Mutating a nanobody against Geminocystis Slr0243

The target is the Slr0243 protein of Geminocystis: MSGIKRKLIIYMSILLLCVACGREKPPLEFAPSPSIIEKALIFKLEYQQESLSRQLRLKKPNFIIKKINVTKIEPTIVFNLPTYHLEGTYKVKIKQNTLKNVLIDNTFNLDLQRQSRGKTWRILLKLEGKKPLEYLSYLIH

The starting nanobody, numbered sequentially along its chain, is: QVQLVESGGGLVQVGGSLRLSCVVSGSIFSRAEIGWYRQAPGKRREMVADITSGGTLMYAGSVKGRFTISRDNAKKTSYLQMNNVKPEDTGVYYCRLFYRGYYWGQGTQVTVSS

Here is the predicted structure of the unmutated complex.
Amino acid sequence: MSGIKRKLIIYMSILLLCVACGREKPPLEFAPSPSIIEKALIFKLEYQQESLSRQLRLKKPNFIIKKINVTKIEPTIVFNLPTYHLEGTYKVKIKQNTLKNVLIDNTFNLDLQRQSRGKTWRILLKLEGKKPLEYLSYLIH
Amino acid sequence: QVQLVESGGGLVQVGGSLRLSCVVSGSIFSRAEIGWYRQAPGKRREMVADITSGGTLMYAGSVKGRFTISRDNAKKTSYLQMNNVKPEDTGVYYCRLFYRGYYWGQGTQVTVSS
Repeated sequence: MSGIKRKLIIYMSILLLCVACGREKPPLEFAPSPSIIEKALIFKLEYQQESLSRQLRLKKPNFIIKKINVTKIEPTIVFNLPTYHLEGTYKVKIKQNTLKNVLIDNTFNLDLQRQSRGKTWRILLKLEGKKPLEYLSYLIH
Repeated sequence: QVQLVESGGGLVQVGGSLRLSCVVSGSIFSRAEIGWYRQAPGKRREMVADITSGGTLMYAGSVKGRFTISRDNAKKTSYLQMNNVKPEDTGVYYCRLFYRGYYWGQGTQVTVSS
């Protein structure tokens, strides 16, 4: 193999290594703020409750997040957008009409994706199964 | 126009306590989320604690039960009470304010010595 072709192959290999080592992860300092995480948790609780509430014809509870403990933040790229996988625990107060207020400790897993222009976020809900690229995506308001 | 000034850093012994303060200039403080982030040498900046304008608390798991974040809207100040400090708490601590965008202080050094 000529010296020029060998140098080009080495250069191409070095470039591939630099791409793989380069910007594979979004910055942690731009991870979602507590208010975004709070809204995402409420959305997920309401999403899970929606089916049960309709089946039982119950009024939707009011969820108030009190404390969030984040044990893992893993930045990645999904659909060419900065995406943050978050795990942890949270305390939630549940209010439902005349029922006693209940304070619950729960665990969470969230996948939160920052949209272009940086002001809005989407929650990604992974569909069950062995197809990790299958997500439902919802705008967090 | 918005400025964040951290203070209270320094040398602290393992198991000791330290209180950091962040004073914010500007009218947006009471409507903003405010938090503390840290960066150790050779590591990425990481969240330590955050508090929303509505009072919702957020902590990193590594500081749960040891650190307490608070805010005083009248003084436009956030506090980070650091108790039972460990060597891994060493780093530069940054105050961050979020209101439509992020604003950062210049940081204060915390060094935990054995």

All structures and effects described here come from computation, not experiment.

1. With L57D, F98Y and R100L installed, the nanobody is predicted to be a superior binder, and this mutant becomes the incumbent. In CDR2, Leu57 made only backbone hydrogen bonds, to target Lys66 and Ile68. Asp57 keeps the latter and adds a salt bridge, packing and a hydrogen bond with target Lys67. In CDR3, Phe98 lay against target Ser33 and Arg100 grazed target Lys119, but neither replacement makes a lasting contact. The new charge pair may help, although the three mutations are not separated here.

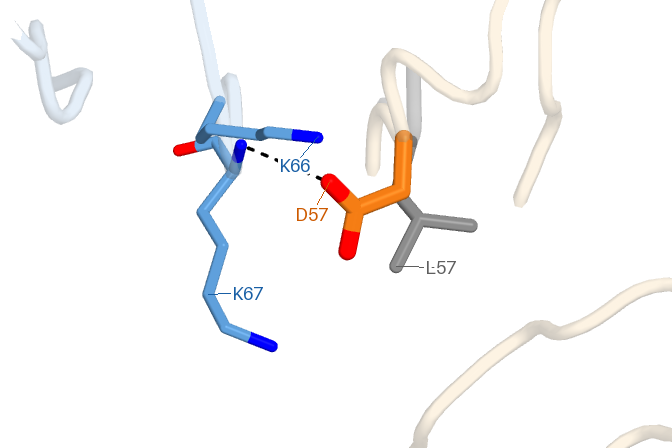
L57D beside target Lys66 and Lys67, with the old side chain gray, the new one orange and target residues blue. Throughout, dashed lines are the polar contacts of just the one model drawn; the discussion ignores those that don't recur across predictions.

2. With Y59F, the modelled association deteriorates, so Tyr59 stays. This CDR2 position keeps its backbone hydrogen bonds to target Ile68 and Val70, but the pose shifts and binder Lys64 loses a hydrogen bond to target Thr89. The missing hydroxyl may help orient the binder, though it had no direct bond to the target.

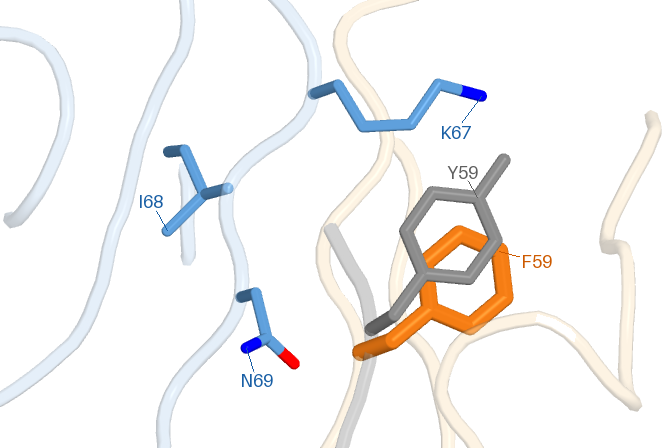
Y59F beside target Lys67, Ile68 and Asn69.

3. Bearing the reversion D57L, the nanobody is expected to bind less strongly, and Asp57 is retained. Leucine packs against target Lys67 and restores the backbone bond to target Lys66, but it cannot form the salt bridge. This single mutation suggests that an acid suits these lysines better than a hydrocarbon does.

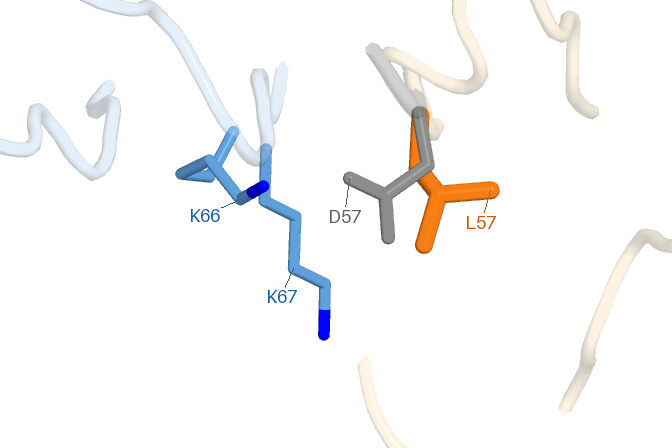
D57L beside target Lys66 and Lys67.

4. The D50N mutant is predicted to associate far less readily than the incumbent and is dropped. Both side chains pack from CDR2 against target Pro34, and the small changes elsewhere do not explain so large an effect. Since asparagine is nearly the same size as aspartate, the charge or hydrogen-bonding pattern may matter.

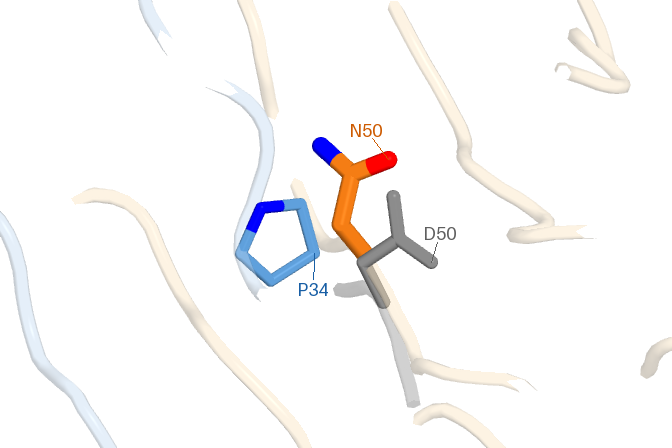
D50N beside target Pro34.

5. With M58F installed, the nanobody is computed to be a far inferior binder and is set aside. Met58, in CDR2, nestles among target Pro34, Ile37, Ile68 and Val70, whereas the mutant has no reliable pose. Flexible methionine can probably conform to this hydrophobic patch in a way that a rigid ring cannot.

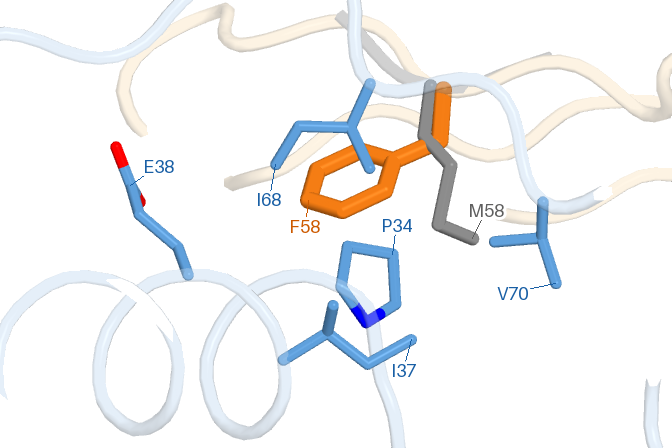
M58F among target Pro34, Ile37, Glu38, Ile68 and Val70.

6. With T56I, D57I and M58Y, the predicted association deteriorates sharply, and the incumbent stands. In CDR2, Thr56 hydrogen-bonds to target Glu38 and the backbone of target Ile65, while packing against both and against target Ile68. The mutations remove its hydroxyl, the neighboring acid and the methionine at once. No dependable pose emerges, and the blame cannot be apportioned.

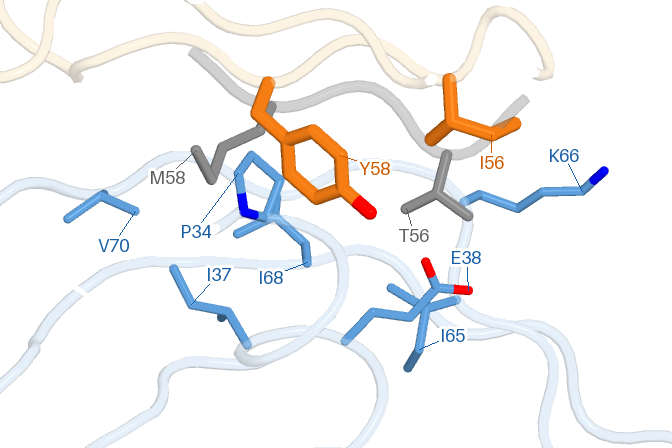
M58Y and T56I near target Pro34, Ile37, Glu38, Ile65, Ile68 and Val70.

7. Bearing D57T, M58F and L100G, the nanobody is expected to bind far less strongly and is discarded. Its placement is uncertain. Threonine lacks the charge that paired with target Lys67, while glycine replaces a leucine that had no persistent contact. M58F was very damaging alone, so this result says little about its companions.

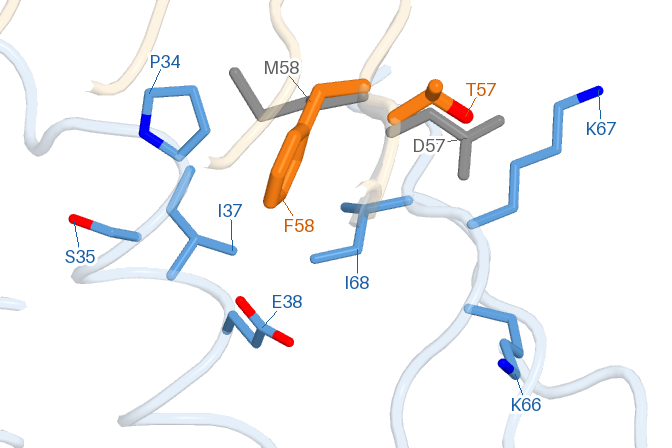
M58F and D57T near target Pro34, Ile37, Lys66, Lys67 and Ile68.

8. The M58Y mutant is modelled as associating far less readily than the incumbent, so Met58 remains. Like phenylalanine, tyrosine yields no trustworthy pose. A ring again seems ill suited to the patch between target Pro34 and Val70, and this mutation could by itself account for the result of mutant 6.

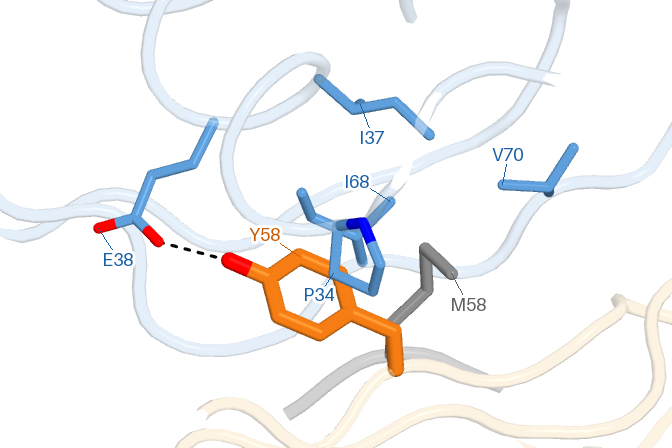
M58Y among target Pro34, Ile37, Glu38, Ile68 and Val70.

9. With D57E and L100R installed, the nanobody is predicted to be a superior binder and becomes the new incumbent. Glu57 packs against target Lys67 and makes backbone bonds to target Lys66 and Ile68, but the salt bridge is gone, as is the bond from binder Lys64 to target Thr89. Evidently neither is essential. Arg100, like leucine, has no stable contact. Elsewhere, binder Glu33 gains contacts with target Ser35, and framework Arg44 with target Leu28. Neither mutation can be credited alone.

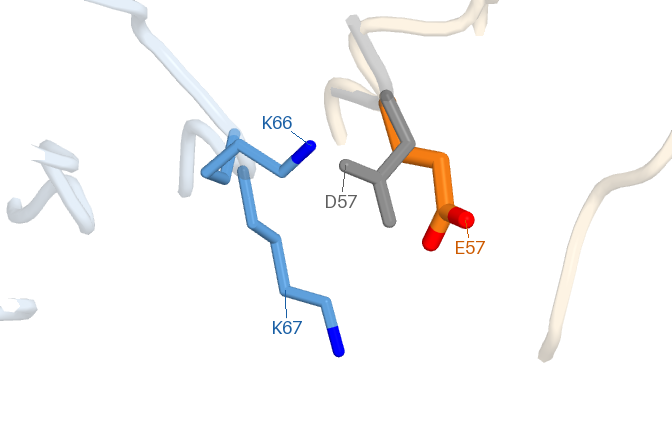
D57E beside target Lys66 and Lys67.

10. With D50Y, E57S and Y59R, the computed association deteriorates greatly, and all three mutations are rejected. No convincing pose is found. A bulky ring replaces the aspartate at target Pro34, while both residues packing against target Lys67 change. Removing an acid and adding a base beside that lysine may be electrostatically unfavorable, but the effects are confounded.

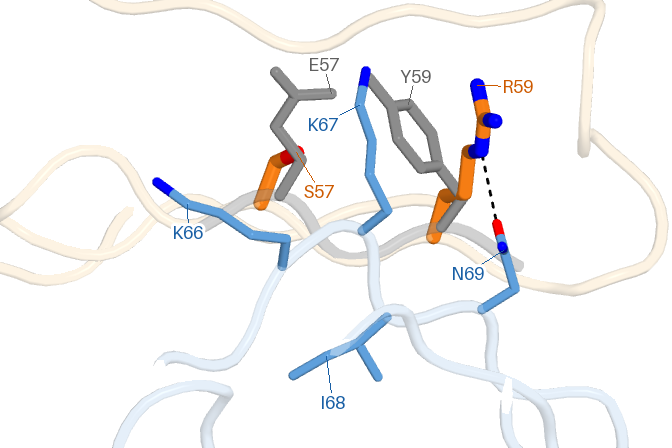
Y59R and E57S near target Lys66, Lys67, Ile68 and Asn69.

11. Bearing E33I and T56Q, the nanobody is predicted to bind far less strongly, leaving the incumbent in place. Binder Glu33, in CDR1, hydrogen-bonds to target Ser33 and Ser35, which an isoleucine side chain cannot do. Glutamine is polar but may be too long for the place Thr56 occupies beside target Glu38. Either could be responsible, and the mutant's pose is too uncertain to interpret.

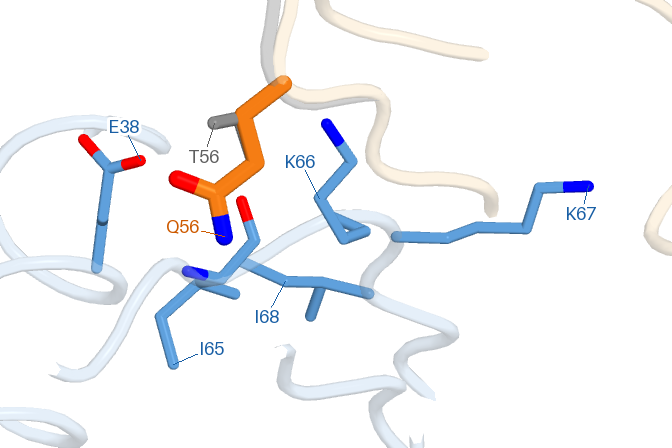
T56Q, laid onto the earlier design's pose, near target Glu38, Ile65 and Ile68.

12. The T52L mutant is expected to associate less readily than the incumbent and is not kept. Thr52, in CDR2, rests against target Pro34 and Ser35. Leucine keeps both contacts and also reaches target Glu38, while binder Arg44 loses target Leu28. The added contact may be an unhelpful one, since it sets hydrocarbon against a charged residue.

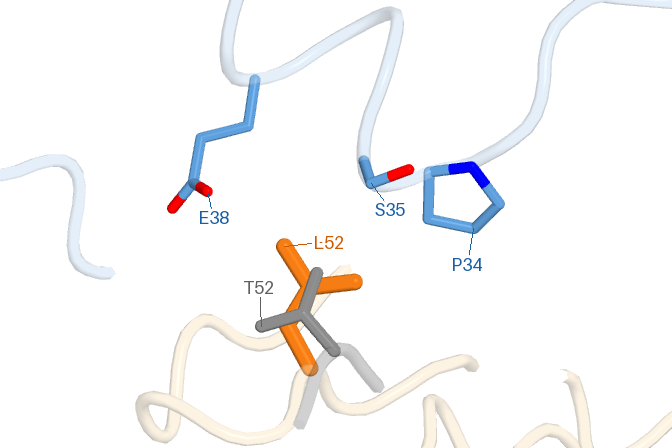
T52L beside target Pro34, Ser35 and Glu38.

13. With D50Y installed alone, the nanobody is modelled as a far inferior binder, so Asp50 stays. Tyrosine still packs against target Pro34, but binder Glu33 loses its contact with that proline and its bond to the backbone of target Ser35. Crowding is possible, yet the much smaller asparagine also fared very poorly. What both lack is the negative charge, which may be the real requirement.

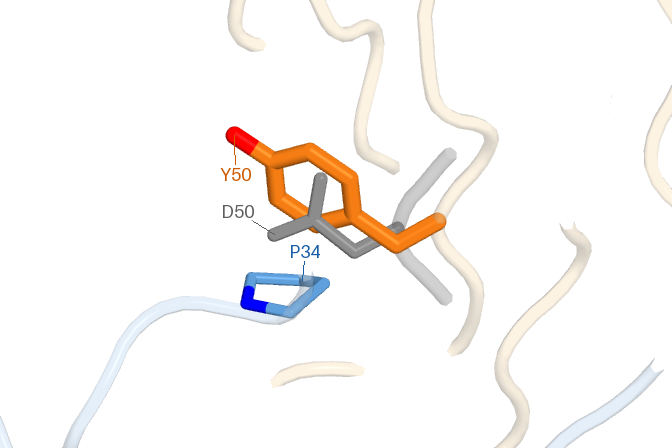
D50Y beside target Pro34.

14. With E33D, the predicted association improves greatly, and this mutant takes over as the incumbent. Asp33 preserves the hydrogen bonds to target Ser33 and Ser35 and now packs against Ser33 as well. CDR3 also engages further: Arg96 gains a hydrogen bond to target Ser33, and Tyr98 packs against target Ile36 and hydrogen-bonds to target Trp121. Binder Glu57 gives up its backbone bond to target Lys66. An acid shorter by one methylene plausibly lets the loops settle closer to the target.

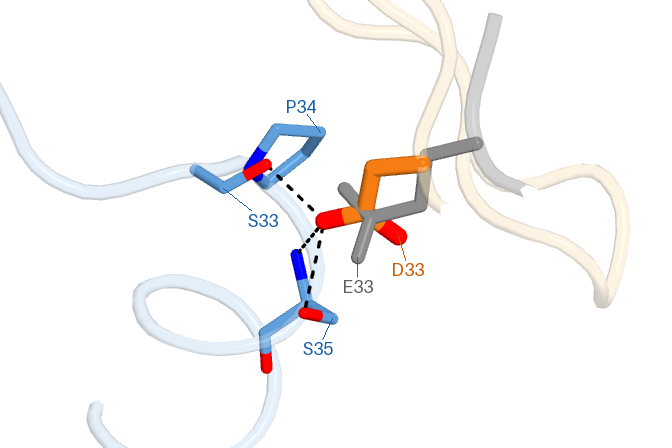
E33D beside target Ser33, Pro34 and Ser35.

15. Bearing R96M, the nanobody is computed to bind less strongly, and Arg96 is retained. Arginine hydrogen-bonds to target Ser33 and to the backbone of target Glu29 and Ala31. Methionine makes no lasting contact, and binder Asp33 also lets go of target Ser33. This target loop appears to need hydrogen-bond donors, which a nonpolar chain of similar reach cannot supply.

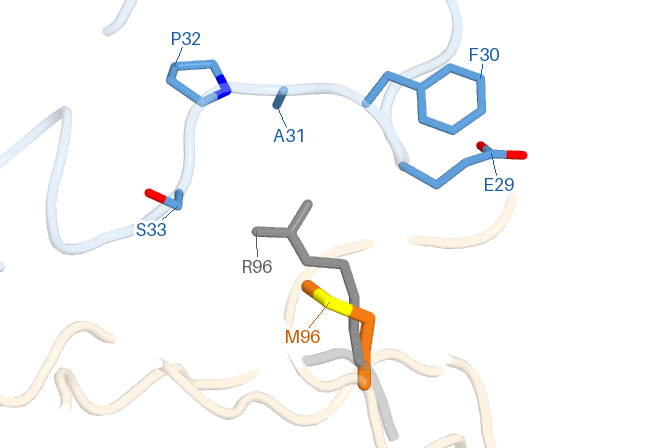
R96M beside the target loop from Glu29 to Ser33.

16. The M58F mutant, now made in the Asp33 background, is predicted to associate far less readily than the incumbent and is dropped. This time a pose is available. Phenylalanine touches target Pro34, Ile37 and Ile68 but misses Val70, and binder Thr56 loses its bond to the backbone of target Ile65. The ring seems both to fit the patch poorly and to disturb its neighbors.

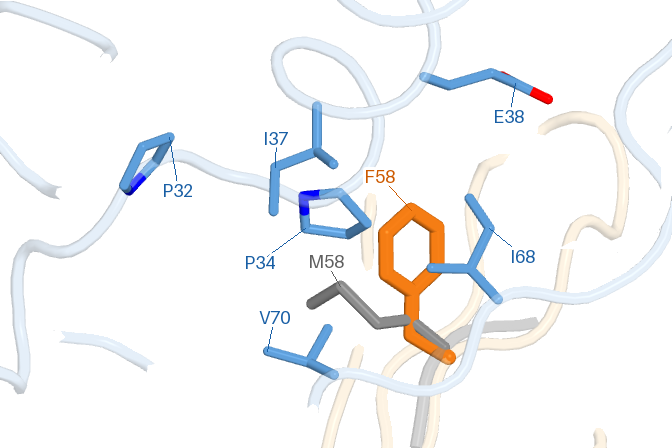
M58F among target Pro32, Pro34, Ile37, Ile68 and Val70.

17. With I51F and Y98L installed, the nanobody is expected to be a far inferior binder, and the incumbent is unchanged. In CDR2, Ile51 only brushed target Pro34, and Phe51 makes no persistent contact. Leu98 merely grazes target Ser33, forfeiting tyrosine's packing against target Ile36 and its bond to target Trp121. The pose shifts, and binder Asp33 loses target Ser33 and Pro34. The lost tyrosine is a plausible cause, but I51F may contribute.

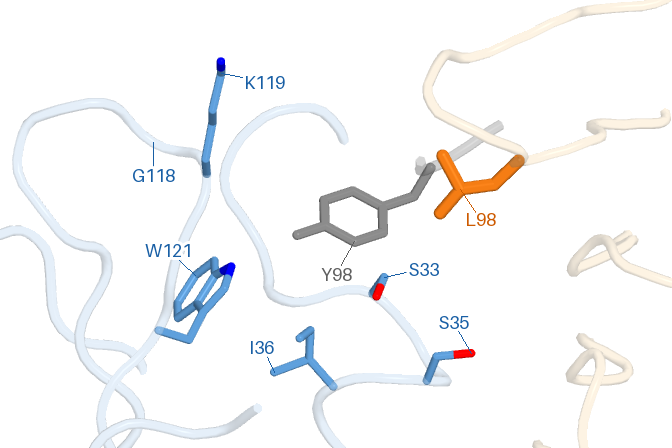
Y98L near target Ser33, Ser35, Ile36 and Trp121.

The best design overall is mutant 14, which differs from the start by E33D, L57E and F98Y. It has a confidently modelled interface and is predicted to bind far better than the starting nanobody.

Its sequence is: QVQLVESGGGLVQVGGSLRLSCVVSGSIFSRADIGWYRQAPGKRREMVADITSGGTEMYAGSVKGRFTISRDNAKKTSYLQMNNVKPEDTGVYYCRLYYRGYYWGQGTQVTVSS

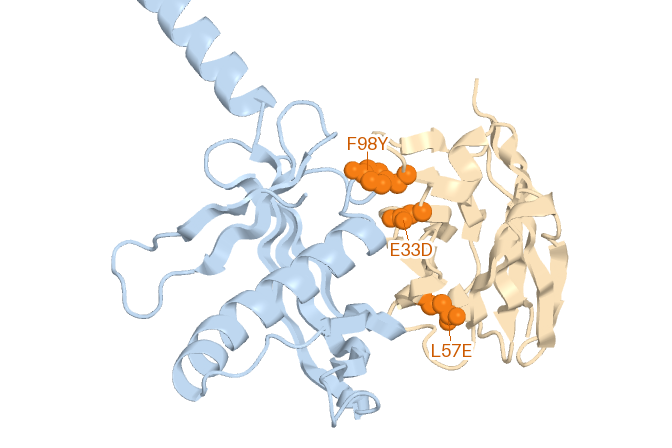
The final complex, with the target pale blue, the binder pale orange and side chains that differ from the start shown as orange spheres.

The predictions favor a binder that grips two parts of this target. Along target Glu29 to Ile36, they favor precise polar contacts: a short acid at binder position 33 for the two serines, arginine at 96 for the loop backbone, and probably tyrosine at 98 to reach target Trp121. Against target Pro34, they prefer Asp50 and a small Thr52.

Along the target strand from Ile65 to Val70, they favor backbone pairing by binder residues 57, 59 and 61, with an acid at 57 beside target Lys67, tyrosine at 59 and flexible Met58 in the hydrophobic patch. Thr56 bonds to target Glu38, though it was never changed alone. The changes to avoid are aromatic rings at 58, loss of the acid at 50, leucine at 52 or 57, and removal of the polar groups at 59 and 96.